The target was a DUF952 domain-containing protein from Streptomyces, with the sequence: MLFHVVPLDDWLHAPDRPYAPRALAEEGFIPCTADEELALAVADAHFRDAVGPVMALMIDERRLDARVCWEPAPRIHGRVNRSAVAGMLEVRRDADGRAVEFALWS

The starting design was a minibinder of 73 residues: NKNIFSMFQRIKKAIERLARRKRRRGGDDDDDDDYYILKPLAIALRVLSRRAVDEEQQKFIKELLKMLAEVLQ

The two are predicted to dock like this:
Amino acid sequence: MLFHVVPLDDWLHAPDRPYAPRALAEEGFIPCTADEELALAVADAHFRDAVGPVMALMIDERRLDARVCWEPAPRIHGRVNRSAVAGMLEVRRDADGRAVEFALWS
Amino acid sequence: NKNIFSMFQRIKKAIERLARRKRRRGGDDDDDDDYYILKPLAIALRVLSRRAVDEEQQKFIKELLKMLAEVLQ
Repeated sequence: MLFHVVPLDDWLHAPDRPYAPRALAEEGFIPCTADEELALAVADAHFRDAVGPVMALMIDERRLDARVCWEPAPRIHGRVNRSAVAGMLEVRRDADGRAVEFALWS
Repeated sequence: NKNIFSMFQRIKKAIERLARRKRRRGGDDDDDDDYYILKPLAIALRVLSRRAVDEEQQKFIKELLKMLAEVLQ
């Protein structure tokens, strides 16, 4: 299972097409984490100013069309087919924008 | 102004496209793929429903959930 942090608005930009974040165009890959605790740390470090819900996508690499490189951290080298997303975790952020936990109410 | 209505419209459009694909195919070949596409949309609607602040937004979410249920039948 791969985890990728994204604002919900960005995930829903063109939901009937493969997911292609700016990082893919700019860096040539989509940065992921191998576990949810690291994904929460990414949200805390880089998404404090995000407007609206911030999500961690749960990506099933068995259903993913694009290639994954695991070293030094998981990276997806292509667009994410929507059918590869097994679920999403919502990042709960406090008043300062710090990522404190995943919401389990969905 | 809110991004929430824009997100609702984008979800609605995605559901409508999946419903057309299902009718066109007879519902036989790619039902598993439809489920995996619809599941994240259902989660997104639940997240947005916790942010809905008025009756209009809540009504729209209920309509979208009904549309999802119809595609899954």

The site took in a helical stretch of the target (L8, D9, L12), the loop after it (H13, P15, D16), strand residues (M55, A86, M88, E90), and P53, R63, R82, S83 and V85 nearby. Binder helix 1 lay along target residues 8 to 16, while helix 2 ran from target R63 past L8 to E90. Nothing was measured in a laboratory: every structure and outcome was a computed prediction. Each mutant was made from, and compared with, the best design so far, called the incumbent.

## Mutant 1: Y36A

Against the incumbent, Y36A was predicted to be equivalent. Binder Y36, in helix 2, had rested against target R63 and S83, whereas alanine reached only S83, and some contacts elsewhere shifted. The aromatic ring appeared dispensable in this design. The mutation was not kept.

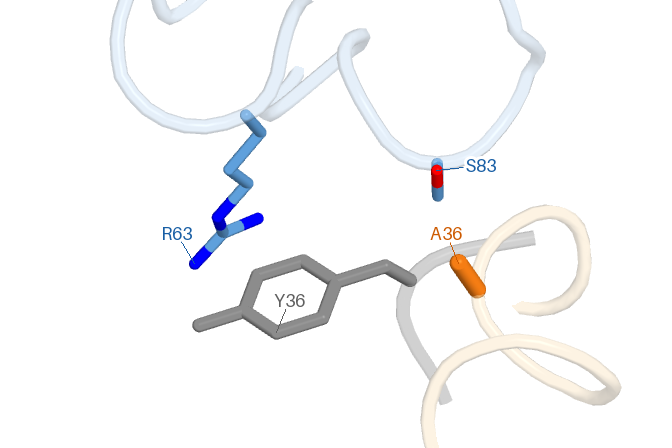
Y36A beside target R63 and S83, with the old side chain in gray, the new one in orange and target residues in blue. Only one of the repeated predictions is pictured each time, with dashes for its possible hydrogen bonds; some don't hold up in repeat predictions, and the text doesn't count them.

## Mutant 2: D33K

The predicted outcome of D33K for engagement of the target was no change. Binder D33, in helix 2, had formed a salt bridge with target R63, and lysine found no lasting partner. That ion pair probably contributed little, as is common where water competes for charged groups. The incumbent stayed.

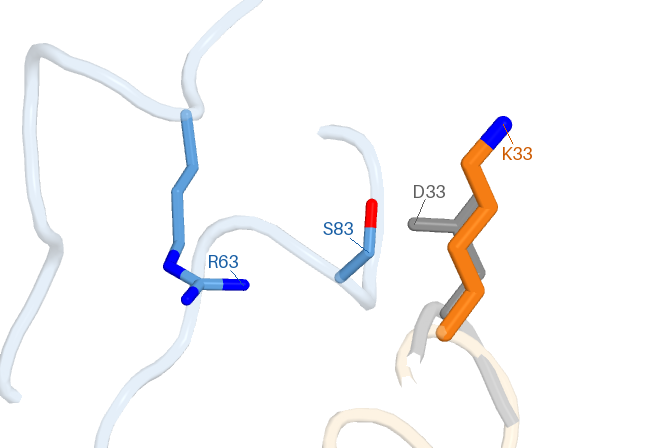
D33K with target R63 and S83.

## Mutant 3: N3Q+R51Q

For N3Q+R51Q, the modelled strength of binding held steady. In binder helix 1, Q3 hydrogen-bonded to target D9, which the shorter asparagine had only grazed. In helix 2, Q51 stayed against target P53 but lost the salt bridge to E90. The changes may have offset each other, or both may have been minor. Neither was kept.

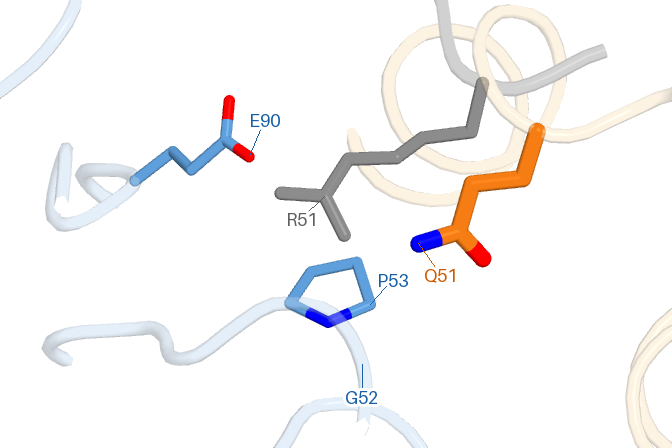
R51Q with target G52, P53 and E90.

## Mutant 4: N3D+R51Q

The binder with N3D+R51Q was predicted to be comparable to the incumbent. Binder D3 made no stable contact, and Q51 again kept target P53 without bridging to E90. The hydrogen bond in the previous mutant therefore seemed unnecessary for tolerating R51Q. The starting design remained the incumbent.

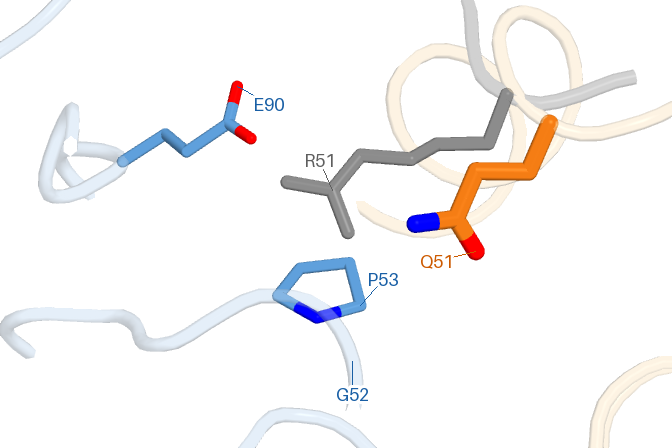
R51Q, from the N3D+R51Q mutant, near target P53 and E90.

## Mutant 5: M7V

Variant M7V behaved in the prediction as a compromised binder and was discarded. Binder M7, in helix 1, had lain across target L8, D9 and L12; with valine, the complex could not be modelled reliably. A short, branched side chain plausibly could not cover the patch that flexible methionine spanned.

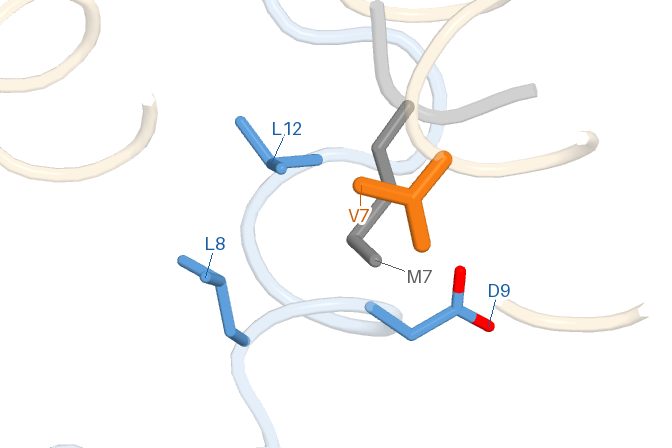
M7V with target L8, D9 and L12.

## Mutant 6: I43V

Compared with the incumbent, I43V was computed to be equivalent. At this position in binder helix 2, both isoleucine and valine packed against target M88, suggesting that the contact could spare a methyl group. Isoleucine was retained.

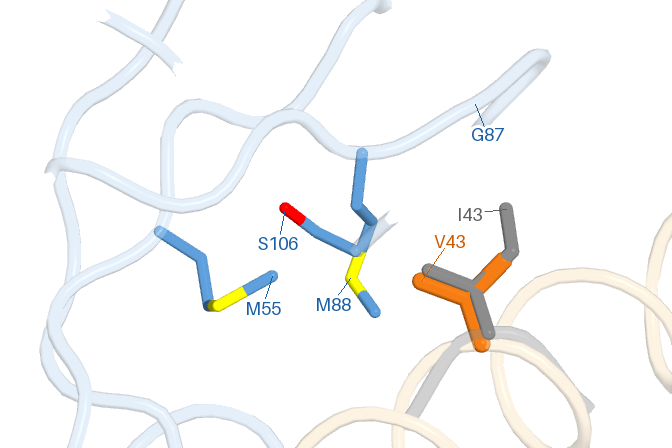
I43V among target M55, G87, M88 and S106.

## Mutant 7: K39S

The predicted outcome of K39S for target engagement was a loss. Binder K39, in helix 2, had donated a hydrogen bond to the backbone of target A86. Serine was probably too short to do so, although the mutant gave no dependable structure in which to check. Lysine stayed.

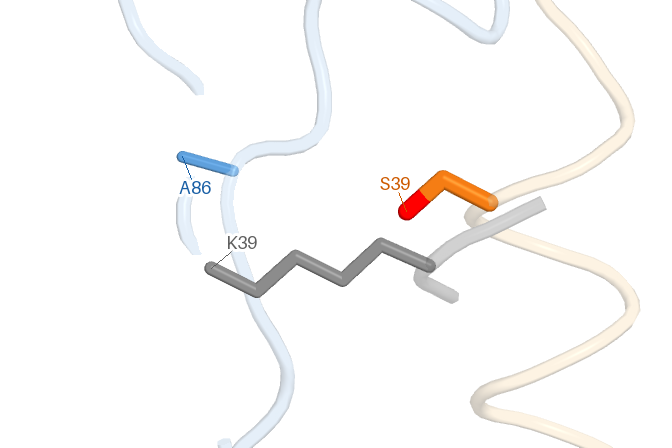
K39S near target A86.

## Mutant 8: R17H

For R17H, the expected strength of binding grew. Binder R17, in helix 1, had formed a salt bridge with target D16. Histidine still packed against D16, while binder K13, one helical turn away, took over the bridge. Binder L41 also met target W11, although binder R10 and V47 each gave up a contact. The benefit may have come from this rearrangement more than from histidine itself. R17H became the incumbent.

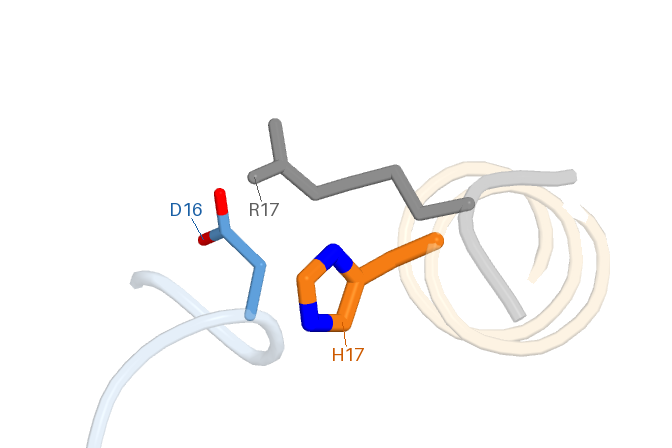
R17H beside target D16.

## Mutant 9: L48A

The binder with L48A was predicted to be far weaker than the incumbent and was dropped. Binder L48, in helix 2, had packed against target L8, and the alanine mutant had no reliable placement. Such a large loss from trimming one side chain suggested that this leucine pair was a hydrophobic anchor.

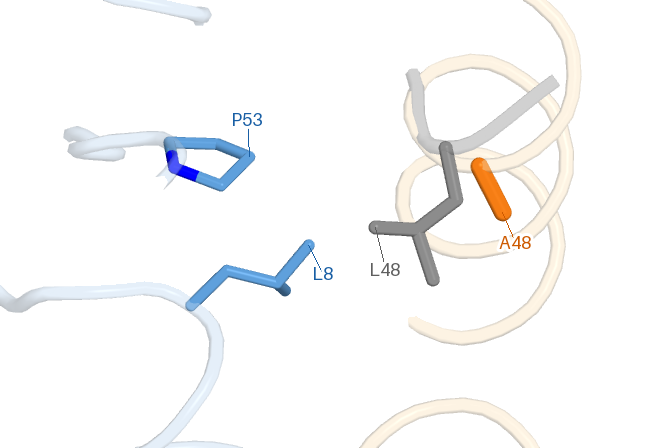
L48A, laid onto the earlier design's pose, with target L8 and P53.

## Mutant 10: M7E+R51H

Variant M7E+R51H was modelled as a poorer binder. Binder E7 left target L8 and only brushed D9, L12 and H13, while binder R10 lost its hold on D9 and L12. Binder H51 kept target P53 and replaced the E90 salt bridge with a hydrogen bond. A carboxylate beside leucines and an aspartate was a plausible cause, but the mutations were not tested separately. Neither was kept.

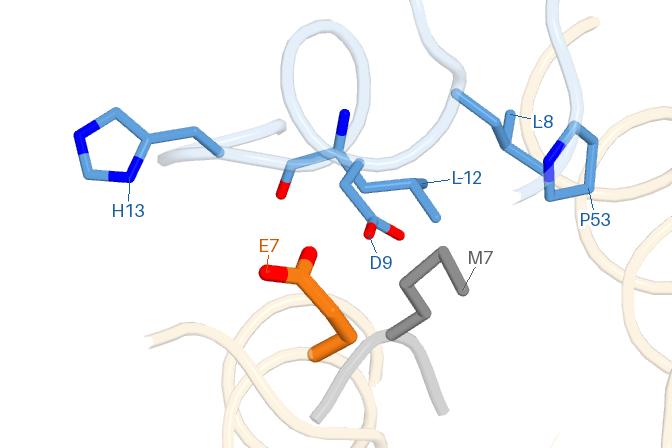
M7E with target L8, D9, L12 and H13.

## Mutant 11: A44S

Against the incumbent, A44S was predicted to be worse and was set aside. Binder A44, in helix 2, had touched target L8, and with serine the binding mode became uncertain. In this design, the hydroxyl may have been poorly accommodated by its nonpolar surroundings.

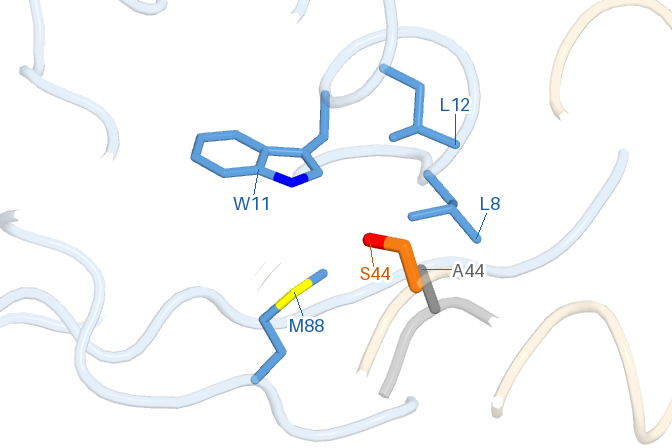
A44S among target L8, W11, L12 and M88.

## Mutant 12: I11V+K13N+R50Q

The computed outcome of I11V+K13N+R50Q was a loss of engagement. Binder V11 still packed against target L12, but N13 lost both P15 and the salt bridge to D16. In helix 2, Q50 scarcely reached target E90, the arginine's former partner, and binder K39 lost its backbone hydrogen bond. Removing charge pairs from both helices may explain the result, though no single mutation could be blamed. The incumbent stayed.

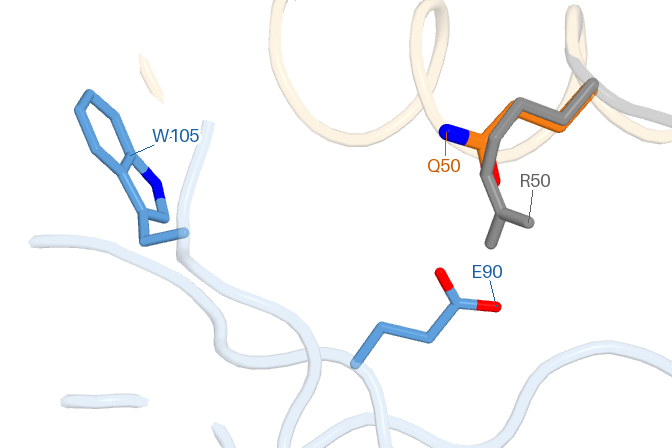
R50Q with target E90 and W105.

## Mutant 13: D33E

For D33E, the predicted strength of binding increased. Binder E33 kept the aspartate's contact with target S83 but gave up the salt bridge to R63, so the contacts did not explain the gain. Glutamate's greater preference for helices might have helped, although lysine shares it and had brought no benefit. The incumbent now carried R17H+D33E.

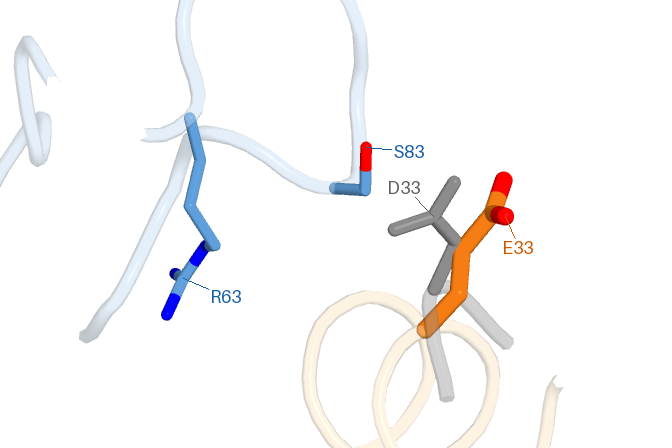
D33E with target R63 and S83.

## Mutant 14: I11A+Y36R+K39R

The binder with I11A+Y36R+K39R was expected to be much weaker than the incumbent and was rejected. Binder I11 had contacted target L12, Y36 had contacted R63 and S83, and K39 the backbone of A86. No trustworthy complex emerged for the mutant. Lost hydrophobic packing, repulsion from target R63 and altered hydrogen-bond geometry were all possible causes.

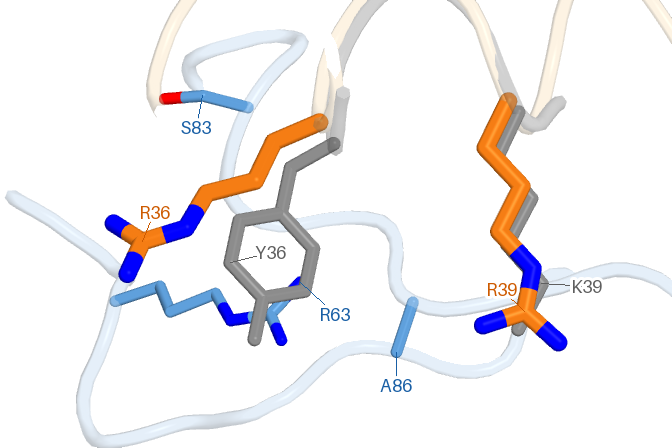
Y36R and K39R with target R63, S83 and A86.

## Mutant 15: Y36G

Variant Y36G behaved in the prediction as a severely compromised binder. Binder G36 lost target R63 and only skimmed R82, S83 and V85; binder I37 also lost target S83, and binder R10 lost P15. Since alanine had been tolerated in the starting design, the likelier problem was glycine's flexibility or lack of a β-carbon, rather than loss of the ring. Tyrosine stayed.

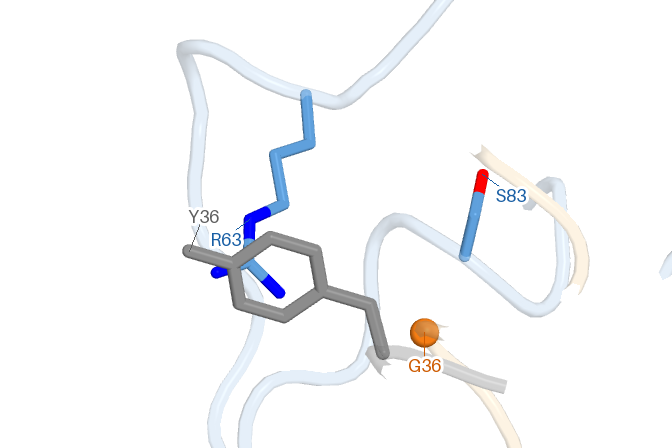
Y36G beside target R63 and S83.

## Mutant 16: R10T+I37V+L48K

Relative to the incumbent, R10T+I37V+L48K was computed to be far worse and was discarded. Binder R10 had bonded to target D9, I37 had packed against R82 and S83, and L48 against L8. The mutant could not be placed with confidence. Losing the leucine contact would fit the L48A result, but the other mutations may also have contributed.

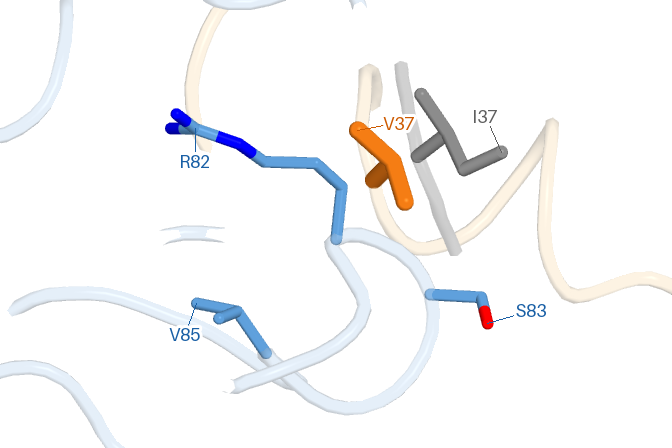
I37V, laid onto the earlier design's pose, with target R82, S83 and V85.

## Mutant 17: R51E

The predicted effect of R51E on target engagement was a loss. Binder E51 made no bridge to target E90 and hardly met P53. Elsewhere, binder K13 and K39 lost their polar bonds, though R10 and I43 gained contacts. Because neutral glutamine had been tolerated here, repulsion from E90 seemed a better explanation than the missing bridge alone. Arginine was retained.

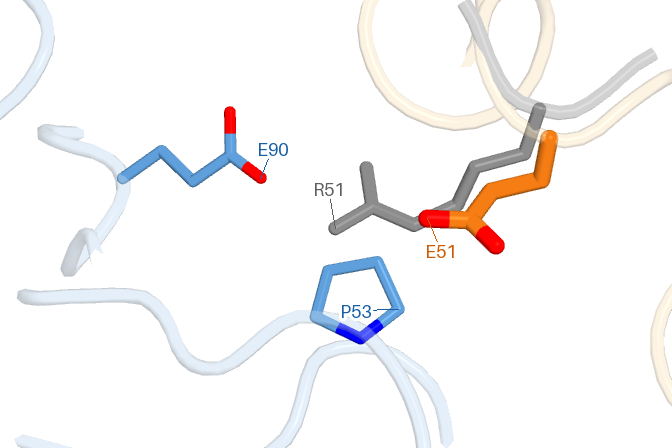
R51E with target P53 and E90.

## Mutant 18: A14G+P40N+R46K

For A14G+P40N+R46K, the modelled strength of binding grew. Binder P40, in helix 2, had packed against target W11 and V85; asparagine kept W11, met M88 and hydrogen-bonded to the V85 backbone, which proline's side chain cannot do. Binder K46 settled against target W105, previously only grazed, while G14 in helix 1 largely withdrew from target P15. The new hydrogen bond and the removal of a helical proline were plausible benefits, but no mutation was isolated. All three were carried forward.

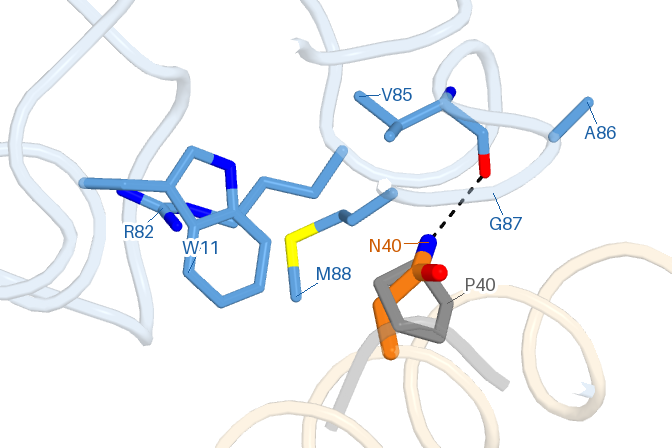
P40N among target W11, V85, A86 and M88.

## Mutant 19: R10N+A44S

The binder with R10N+A44S was predicted to be stronger than the incumbent and replaced it. In helix 1, binder N10 gave up the arginine's bonds to target D9 and packed against L12 and P15. Binder S44 touched target L12 as well as L8, while binder I43 lost target M88. A44S alone had been unfavorable, so either R10N outweighed its cost or the changed surroundings, perhaps N40 one turn away, suited serine better.

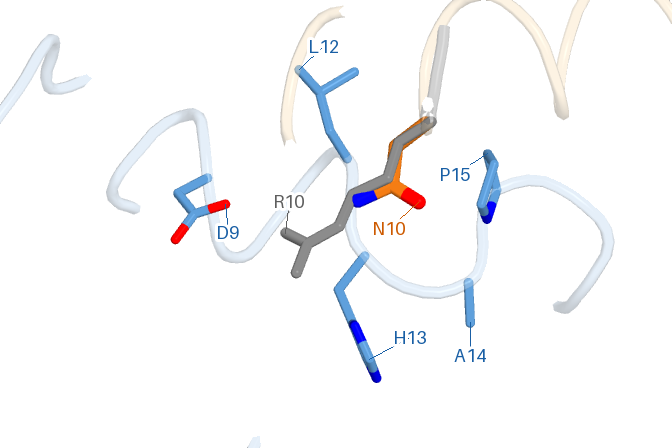
R10N with target D9, L12, H13 and P15.

## The final design

The best design carried R10N+A14G+R17H+D33E+P40N+A44S+R46K. It had a confidently modelled interface and was predicted to bind far better than the start. Its sequence was: NKNIFSMFQNIKKGIEHLARRKRRRGGDDDDDEDYYILKNLAISLKVLSRRAVDEEQQKFIKELLKMLAEVLQ

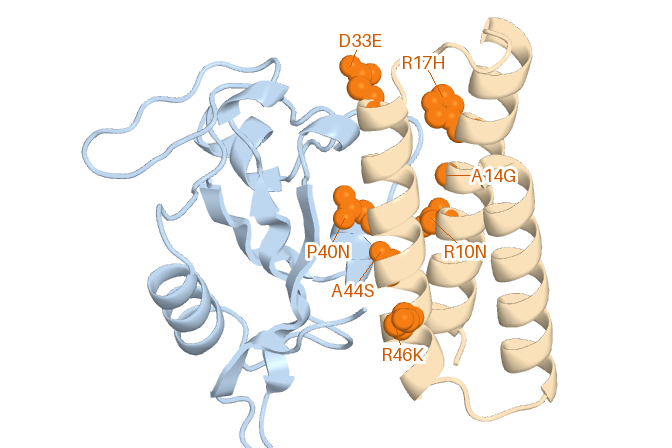
The final complex, with the target in pale blue, the binder in pale orange and side chains that differ from the start as orange spheres.

## What the target wanted from a binder

The predictions favored hydrophobic cover over target L8 and L12, supplied by binder M7, I11 and L48. Shortening M7 was costly, and shortening L48 much more so; mutants with a charge at either position also fared badly. Nearby position 44 held a small residue, with serine succeeding only in combination.

Along binder helix 2, the predictions favored side chains able to hydrogen-bond to the target backbone: K39 to A86 and, as part of a combined change, N40 to V85. Glutamate was preferred at position 33, and position 36 accepted tyrosine or alanine but not glycine. Binder I43, K46 and V47 gathered around target W105, though their separate contributions were not established.

Near the target's acidic residues, the favored arrangement placed binder K13 and H17 against D16, and binder R50 and R51 against E90. An acid at position 51 was best avoided. Yet the salt bridges from binder positions 10, 17, 33 and 51 could each be given up in some mutant without a predicted loss, so preserving hydrophobic packing and backbone hydrogen bonds appeared to matter more than keeping every charge pair.